User: The target is a T9SS type A sorting domain-containing protein from Flavobacterium, possibly a single domain of it: MNRTQVNTNFYTIYPNPSNNIVNIDLKDQENQPEKRATITGELFDMMGQSKSKVEISNNKATFSVRGLNKGIYVLKIHINDKVESHQIAVE

The starting nanobody, numbered sequentially along its chain, is: QVQLQESGGGLVQPGGSLRLSCAASGRTSNIVTTSWFRQAPGKEREFVAVAYLSAGYTFYADSVQGRFTVSRDDAKNTVYLQMNSLKPEDTAVYYCAIIRRGRNGDFEFYWGQGTQVTVSS

Computed backbone of the complex, before any changes:
Amino acid sequence: MNRTQVNTNFYTIYPNPSNNIVNIDLKDQENQPEKRATITGELFDMMGQSKSKVEISNNKATFSVRGLNKGIYVLKIHINDKVESHQIAVE
Amino acid sequence: QVQLQESGGGLVQPGGSLRLSCAASGRTSNIVTTSWFRQAPGKEREFVAVAYLSAGYTFYADSVQGRFTVSRDDAKNTVYLQMNSLKPEDTAVYYCAIIRRGRNGDFEFYWGQGTQVTVSS
Repeated sequence: MNRTQVNTNFYTIYPNPSNNIVNIDLKDQENQPEKRATITGELFDMMGQSKSKVEISNNKATFSVRGLNKGIYVLKIHINDKVESHQIAVE
Repeated sequence: QVQLQESGGGLVQPGGSLRLSCAASGRTSNIVTTSWFRQAPGKEREFVAVAYLSAGYTFYADSVQGRFTVSRDDAKNTVYLQMNSLKPEDTAVYYCAIIRRGRNGDFEFYWGQGTQVTVSS
């Protein structure tokens, strides 16, 4: 087993940019987080304020960016004690 | 650690122009995004413009679209905000901010100290 892949992203995030709904999906069926992991996503603005929080079940989730100010956000996906981060543009 | 220094602010008449600079120094590798924000007295800091470094893609707040332009000089690690057709409501402290990819793929945020822009007749 190759241990150098600890920081490899498991999820793909789309659409990006978005003006409505953002999807979180498994990027590669053969590269999954631990089956029993607690996985949550949280969207932060550039000031560090949390704007949305979602539970990722069966390697899928959706959340809305409607009503958020246009700009750049960071989605942090917590997989137990690890974090996977994505930039999301809201238009 | 990254240090950001804004410059180019000042006093200008309505309809005038200014160019702001944001010079980055220190650990400037892996910067993925440079942004401009502004804050007027008594108001929340608001988004102005962003440049995605890897894609050459820019994106602007509606209030400045068509008047402000972001550009880059990679050799100088400097991002510019050209502000044209300035209005009194553009009066604010302007901040440069970056997103840098850190260890483990997480993102680090850095902010400059700000530069004052005053648009007044």

Where do they meet?

Model: Nothing here has been made or measured, so all structures and outcomes are predictions. The nanobody covers target strands bearing Ile72, Val74, Ser85, Gln87 and Ala89, plus loops bearing Met46, Met47 and Lys70. Its CDR2 lies over target Ile72, its CDR3 runs from target Met46 to Ser85, and its framework meets both loops.

User: What does Val50Thr/Ile99Leu do to the nanobody?

Model: It is predicted to strengthen binding and becomes the incumbent, the design to beat. In CDR2, Thr50 rests on target Ile72 as the similarly shaped valine does. In CDR3, Leu99 trades target Met46 for Val74 and Gln87, while the hydrogen bond to target Gln87 passes from binder Thr33 to Tyr52. Leucine's different branching may suit this spot, but neither substitution is isolated.

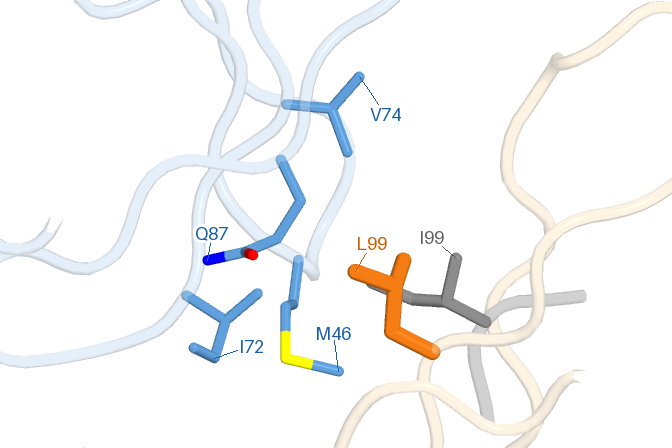
Ile99Leu near target Met46, Ile72, Val74 and Gln87, with the old side chain gray, the new one orange and the target blue. The close-ups each come from a single predicted structure, whose polar contacts are dashed; the discussion ignores those that don't recur across predictions.

User: What about Thr33Tyr/Arg101Asn/Asp106Leu?

Model: This comes out far behind in the prediction. No reliable pose emerges, so the new contacts are unknown. In the incumbent, Thr33 in CDR1 sits against target Ile72, while in CDR3 Arg101 grazes target Ser85 and Asp106 hydrogen-bonds to it. Tyrosine may be too bulky, and leucine cannot make that side-chain bond.

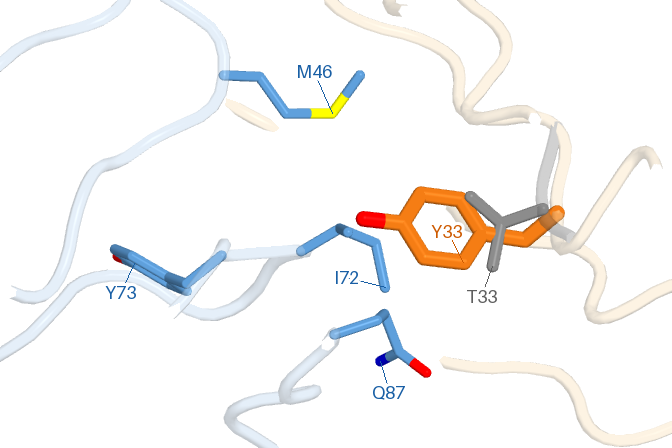
Thr33Tyr overlaid on the incumbent's pose, near target Ile72 and Gln87.

User: And Phe59Glu/Leu99Arg?

Model: The calculation strongly disfavors it and finds no convincing pose. Phe59 in CDR2 normally covers target Gly71, Ile72, Ala89 and Glu91, and Leu99 touches target Val74 and Gln87. Charges on these largely nonpolar patches are probably costly to bury, and Glu59 may also repel target Glu91.

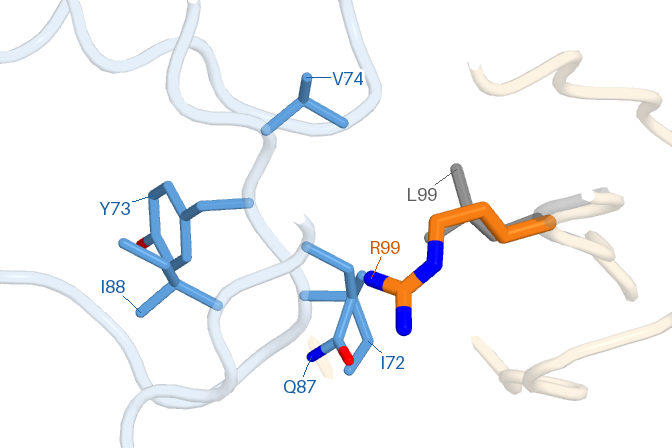
Leu99Arg overlaid on the incumbent's pose, near target Ile72, Val74 and Gln87.

User: How does Tyr52Phe/Phe59Met/Phe109Leu fare?

Model: It is predicted to be advantageous, and all three substitutions carry forward. Phe52 keeps tyrosine's packing on target Ile72, Gln87 and Ala89, without the hydrogen bond to Gln87. Met59 retains phenylalanine's contacts and adds target Lys70. Leu109 in CDR3 holds target Met46 but releases Val74, and binder Thr33 leaves target Ile72. Flexible methionine may fit the surface better, though the credit cannot be divided.

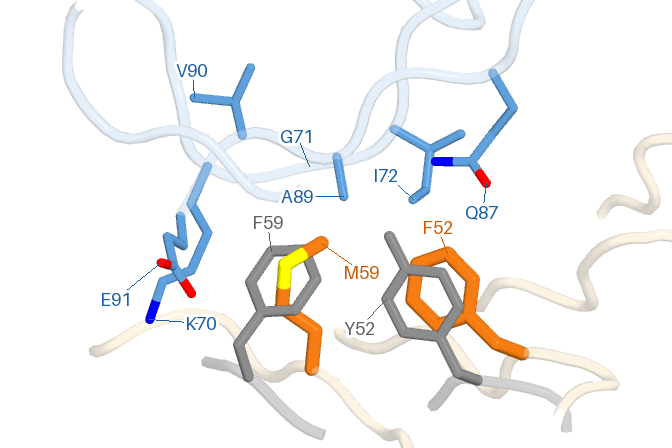
Phe59Met and Tyr52Phe with target Lys70, Ile72, Gln87, Ala89 and Glu91.

User: What happens with Thr33Ile/Leu99Asn/Leu109Ile?

Model: Binding is predicted to weaken sharply. Ile33 packs against target Ile72 and Gln87, where threonine only brushes Gln87, and Ile109 stays on target Met46. Asn99, however, leaves target Val74 and Gln87 for Met46. A polar amide in this greasy spot is a plausible cause.

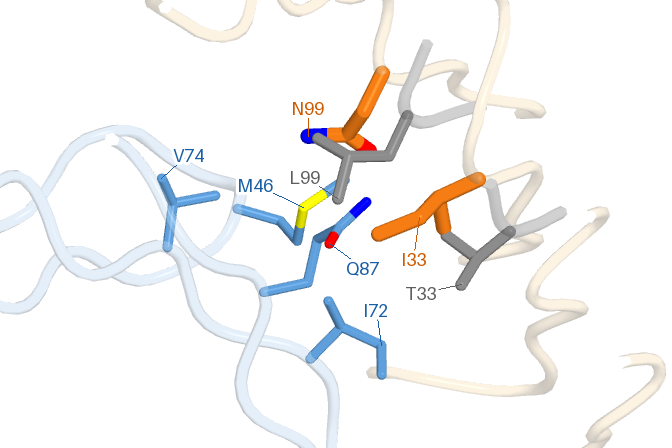
Leu99Asn and Thr33Ile with target Met46, Ile72, Val74 and Gln87.

User: And Phe52Tyr/Leu99Ile?

Model: The pair is predicted to be tolerated, with no real change, so the incumbent stays. Tyr52 keeps target Ile72 and Ala89 but loses Gln87, and Ile99 keeps target Val74 while swapping Gln87 for Met46. Binder Thr33 gains a hydrogen bond to target Gln87, the Gly105 backbone bonds to target Ser85, and Asp106 meets target Val83. These gains and losses may cancel.

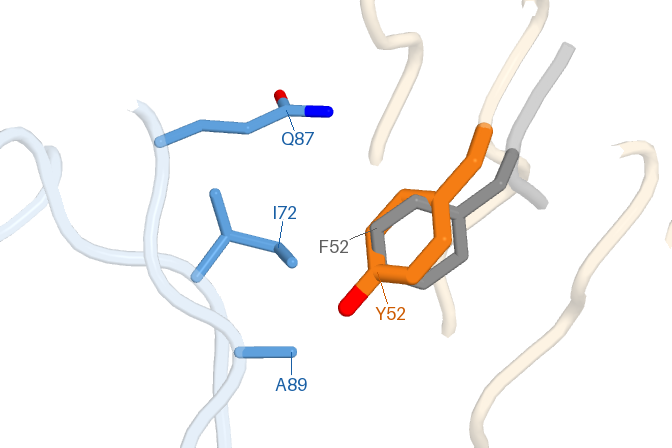
Phe52Tyr beside target Ile72, Gln87 and Ala89.

User: What does Thr50Val/Asp106Trp do?

Model: It comes out behind in the prediction. Val50 touches target Ile72 just as threonine does. Trp106 spreads over target Gln5, Lys76 and Val83, whereas aspartate only skims Val83 and Ser85, and binder Met59 adds target Val90. The contacts do not explain the loss, and broader packing is no guarantee of improvement.

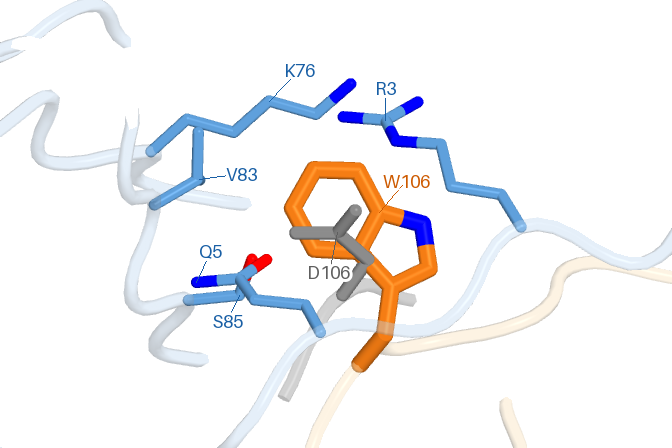
Asp106Trp among target Gln5, Lys76, Val83 and Ser85.

User: And Asp106Trp/Phe107Asn?

Model: It is predicted to be severely damaging, with no dependable pose. Phe107 in CDR3 ordinarily lies across target Val74, Ser85, His86 and Gln87, a stretch too broad for asparagine to cover. Since the previous round retains a pose with Trp106, suspicion falls on losing the phenyl ring.

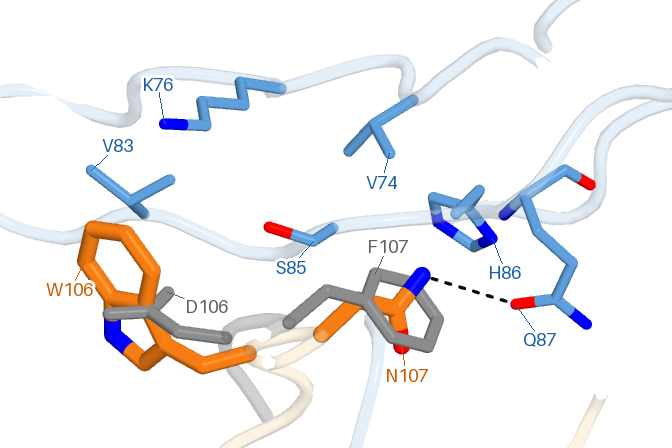
Phe107Asn and Asp106Trp with target Val74, Lys76, Ser85, His86 and Gln87.

User: How about Arg101Leu/Asp106Thr?

Model: The calculation disfavors it. Neither arginine nor leucine at 101 has a lasting target contact, and Thr106 settles on target Val83, which aspartate only skims. Binder Thr33 gains a hydrogen bond to target Gln87, and Leu99 reaches target Met46. These contacts leave the setback unexplained.

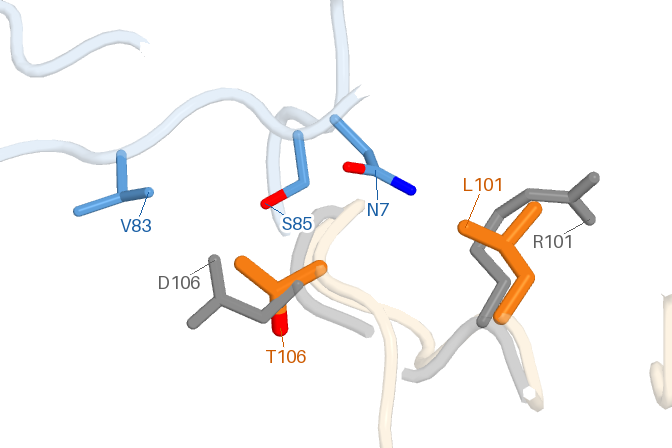
Asp106Thr and Arg101Leu with target Asn7, Val83 and Ser85.

User: What comes of Ala55Pro/Leu99Ile?

Model: This comes out ahead in the prediction and becomes the incumbent. Position 55 in CDR2 stays clear of the target, while Ile99 packs on target Met46 and Val74 instead of Val74 and Gln87. Binder Thr33 regains target Ile72, Asp106 packs on target Val83, and the Phe107 backbone bonds to target Ser85. Because Ile99 brings no net gain alongside Tyr52, proline may help by stiffening CDR2, but it is never tried alone.

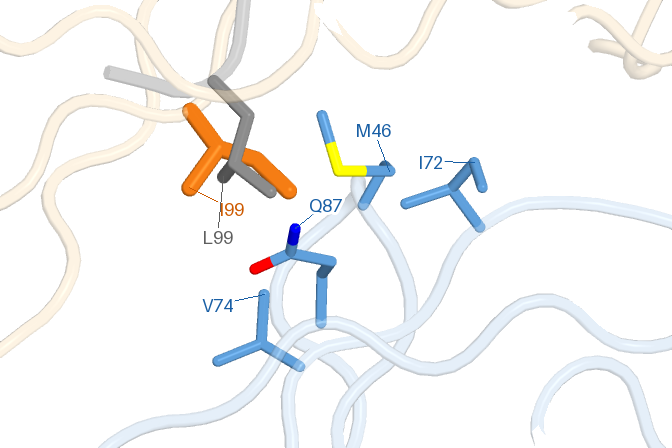
Leu99Ile with target Met46, Ile72, Val74 and Gln87.

User: And Asn30Gly/Phe107Lys?

Model: Predicted binding is much weaker. Position 30 in CDR1 has no steady target contact either way. Lys107 touches target Ser85 and bonds to its backbone, but abandons Val74, His86 and Gln87. Binder Arg45 picks up target Met47, which apparently cannot make up for exchanging a flat ring for a slender, charged chain.

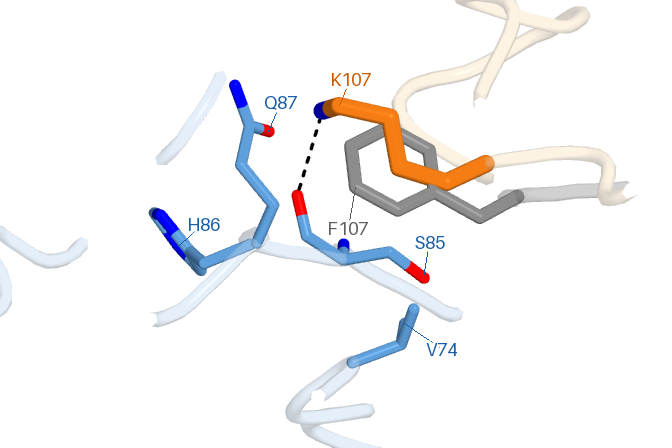
Phe107Lys by target Val74, Ser85, His86 and Gln87.

User: What about Arg101Lys/Asp106Gly?

Model: This is predicted to be damaging. Lys101 grazes target Asn9, much as arginine grazes Asn9 and Ser85. In this incumbent, Asp106 forms a salt bridge with target Lys76, packs on Val83 and hydrogen-bonds to Ser85. Glycine keeps only faint contact, and binder Phe107 loses its backbone bond to target Ser85. The missing carboxylate and a looser loop are likely contributors.

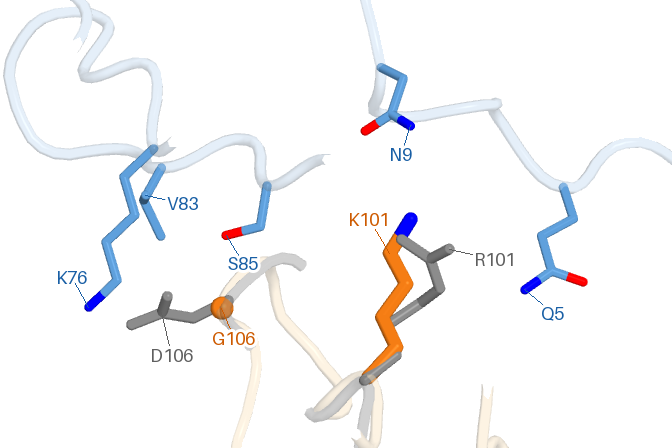
Asp106Gly and Arg101Lys with target Asn9, Lys76, Val83 and Ser85.

User: How does Ser35Gly/Phe107His do?

Model: It falls far behind in the prediction. Gly35 in CDR1 loses serine's light touch on target Ile72. His107 covers the same target residues as phenylalanine and still bonds to Ser85, but binder Thr33 leaves target Ile72 and Asp106 loses its bond to target Ser85. A smaller, more polar ring may pack less well, or glycine may unsettle the fold.

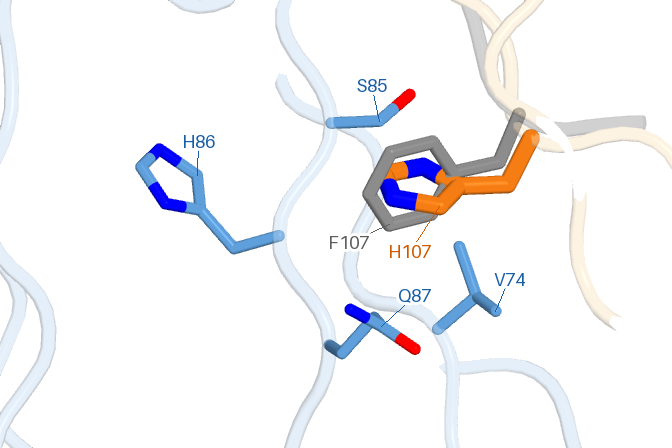
Phe107His against target Val74, Ser85, His86 and Gln87.

User: And Asn30Glu/Phe107Pro?

Model: The pair is heavily disfavored by the calculation. Position 30 remains out of contact. Pro107 touches target Val74, Lys76 and Ser85, but loses His86, Gln87 and the backbone bond to Ser85. Binder Asp106 also loses its hold on target Lys76, Val83 and Ser85. Proline lacks a backbone NH and probably reshapes the loop.

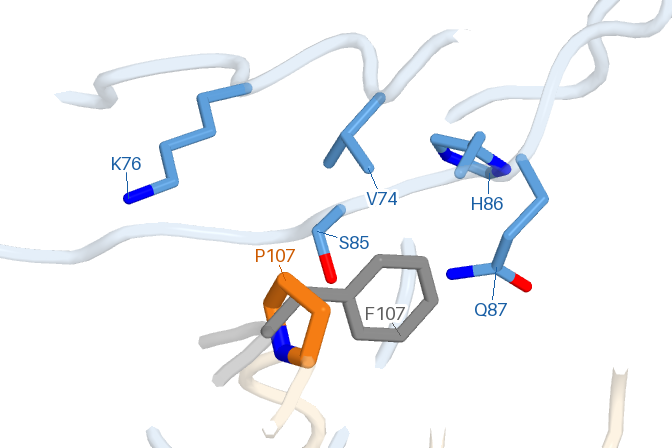
Phe107Pro with target Val74, Lys76, Ser85, His86 and Gln87.

User: What does Ala97Arg/Asp106Asn do?

Model: It is predicted to weaken binding greatly, and no credible pose appears. Ala97, at the base of CDR3, just reaches target Met46, so arginine may crowd that region. Asparagine has aspartate's shape but lacks the charge that pairs with target Lys76. Either could matter.

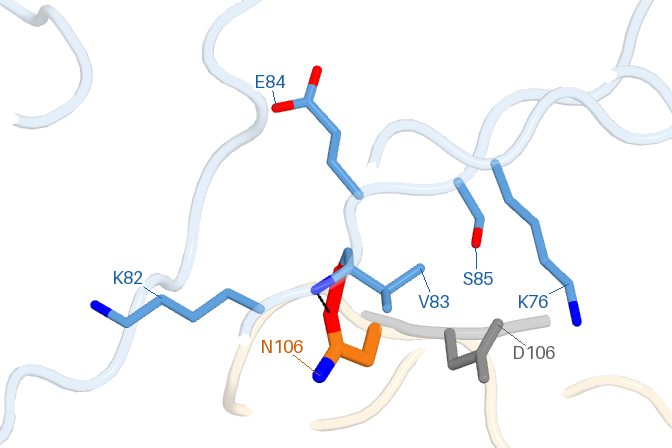
Asp106Asn near target Lys76, Val83 and Ser85.

User: And Gly105Ile/Phe107Gln/Leu109Met?

Model: These are predicted to be very damaging together, leaving the pose uncertain. In the incumbent, the Gly105 backbone bonds to target Ser85, Phe107 spans target Val74 and Ser85 to Gln87, and Leu109 rests on target Met46. Isoleucine may strain the loop while glutamine removes the ring. Methionine's effect cannot be separated.

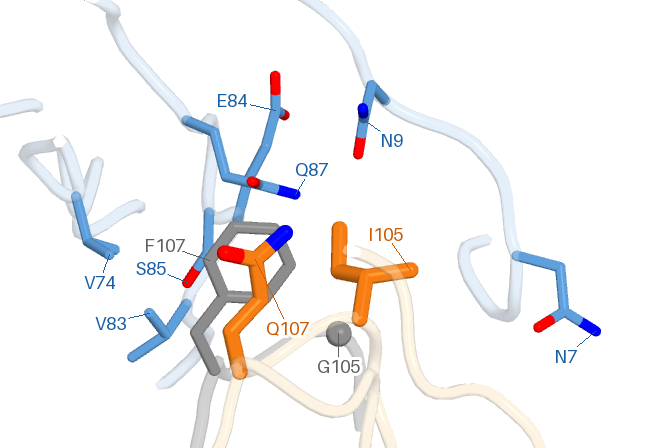
Phe107Gln and Gly105Ile near target Val74, Val83, Ser85 and Gln87.

User: How about Asn30Ser/Asp106Gln/Phe107Trp?

Model: The prediction puts it far behind. Ser30, like asparagine, makes no steady contact. Gln106 loses the salt bridge to target Lys76 and only brushes Val83 and Ser85. Trp107 keeps target Val74, Ser85 and Gln87, but loses His86 and the backbone bond to Ser85. Binder Met59 gains target Val90, while Trp111 loses its bond to the target Met46 backbone. The larger ring may fit poorly, though the lost charge could also be responsible.

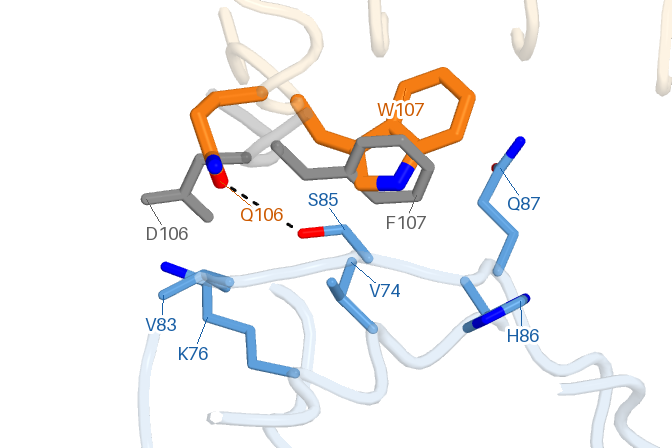
Phe107Trp and Asp106Gln with target Val74, Lys76, Val83, Ser85 and His86.

User: Which design is best overall?

Model: The incumbent from the Ala55Pro/Leu99Ile round, which comes out far ahead of the start with a confidently predicted interface. It carries Val50Thr/Tyr52Phe/Ala55Pro/Phe59Met/Phe109Leu, with position 99 back to isoleucine: QVQLQESGGGLVQPGGSLRLSCAASGRTSNIVTTSWFRQAPGKEREFVATAFLSPGYTMYADSVQGRFTVSRDDAKNTVYLQMNSLKPEDTAVYYCAIIRRGRNGDFELYWGQGTQVTVSS

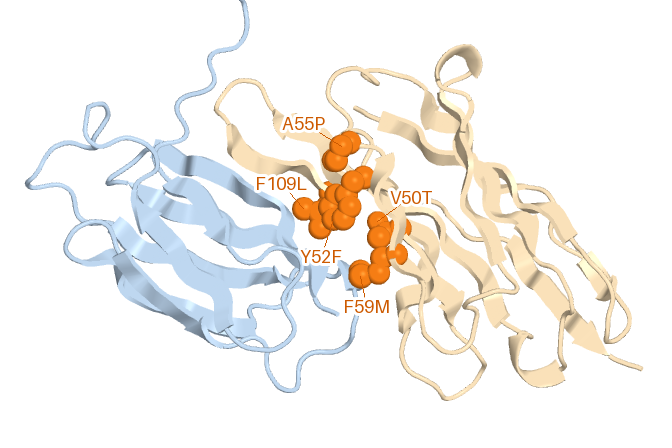
The final complex, with the target pale blue, the binder pale orange and side chains that differ from the start as orange spheres.

User: What does this target want from a binder?

Model: The predictions favor phenylalanine at binder position 107, lying across target Val74 and Ser85 to Gln87. Every variant replacing it, even with another aromatic, falls far behind. Beside it they favor Asp106, pairing with target Lys76, and Gly105, whose backbone bonds to target Ser85.

They also favor nonpolar packing: isoleucine or leucine at 99 near target Met46 and Val74, Leu109 on target Met46, and Phe52 and Met59 along the face containing target Ile72 and Ala89. Compact Thr33 and Thr50 meet target Ile72, and Pro55 may help without touching the target. The unchanged framework completes the interface, with Phe37 and Trp111 on target Met46, and Phe47, Tyr60 and Asp62 holding target Lys70.

The calculation argues against polar or charged side chains at 99, an acid at 59, bulk at 33 or 97, and replacing Asp106 or Phe107. Because every round combines substitutions, these preferences are inferences, firmest for 106 and 107, where the pattern recurs.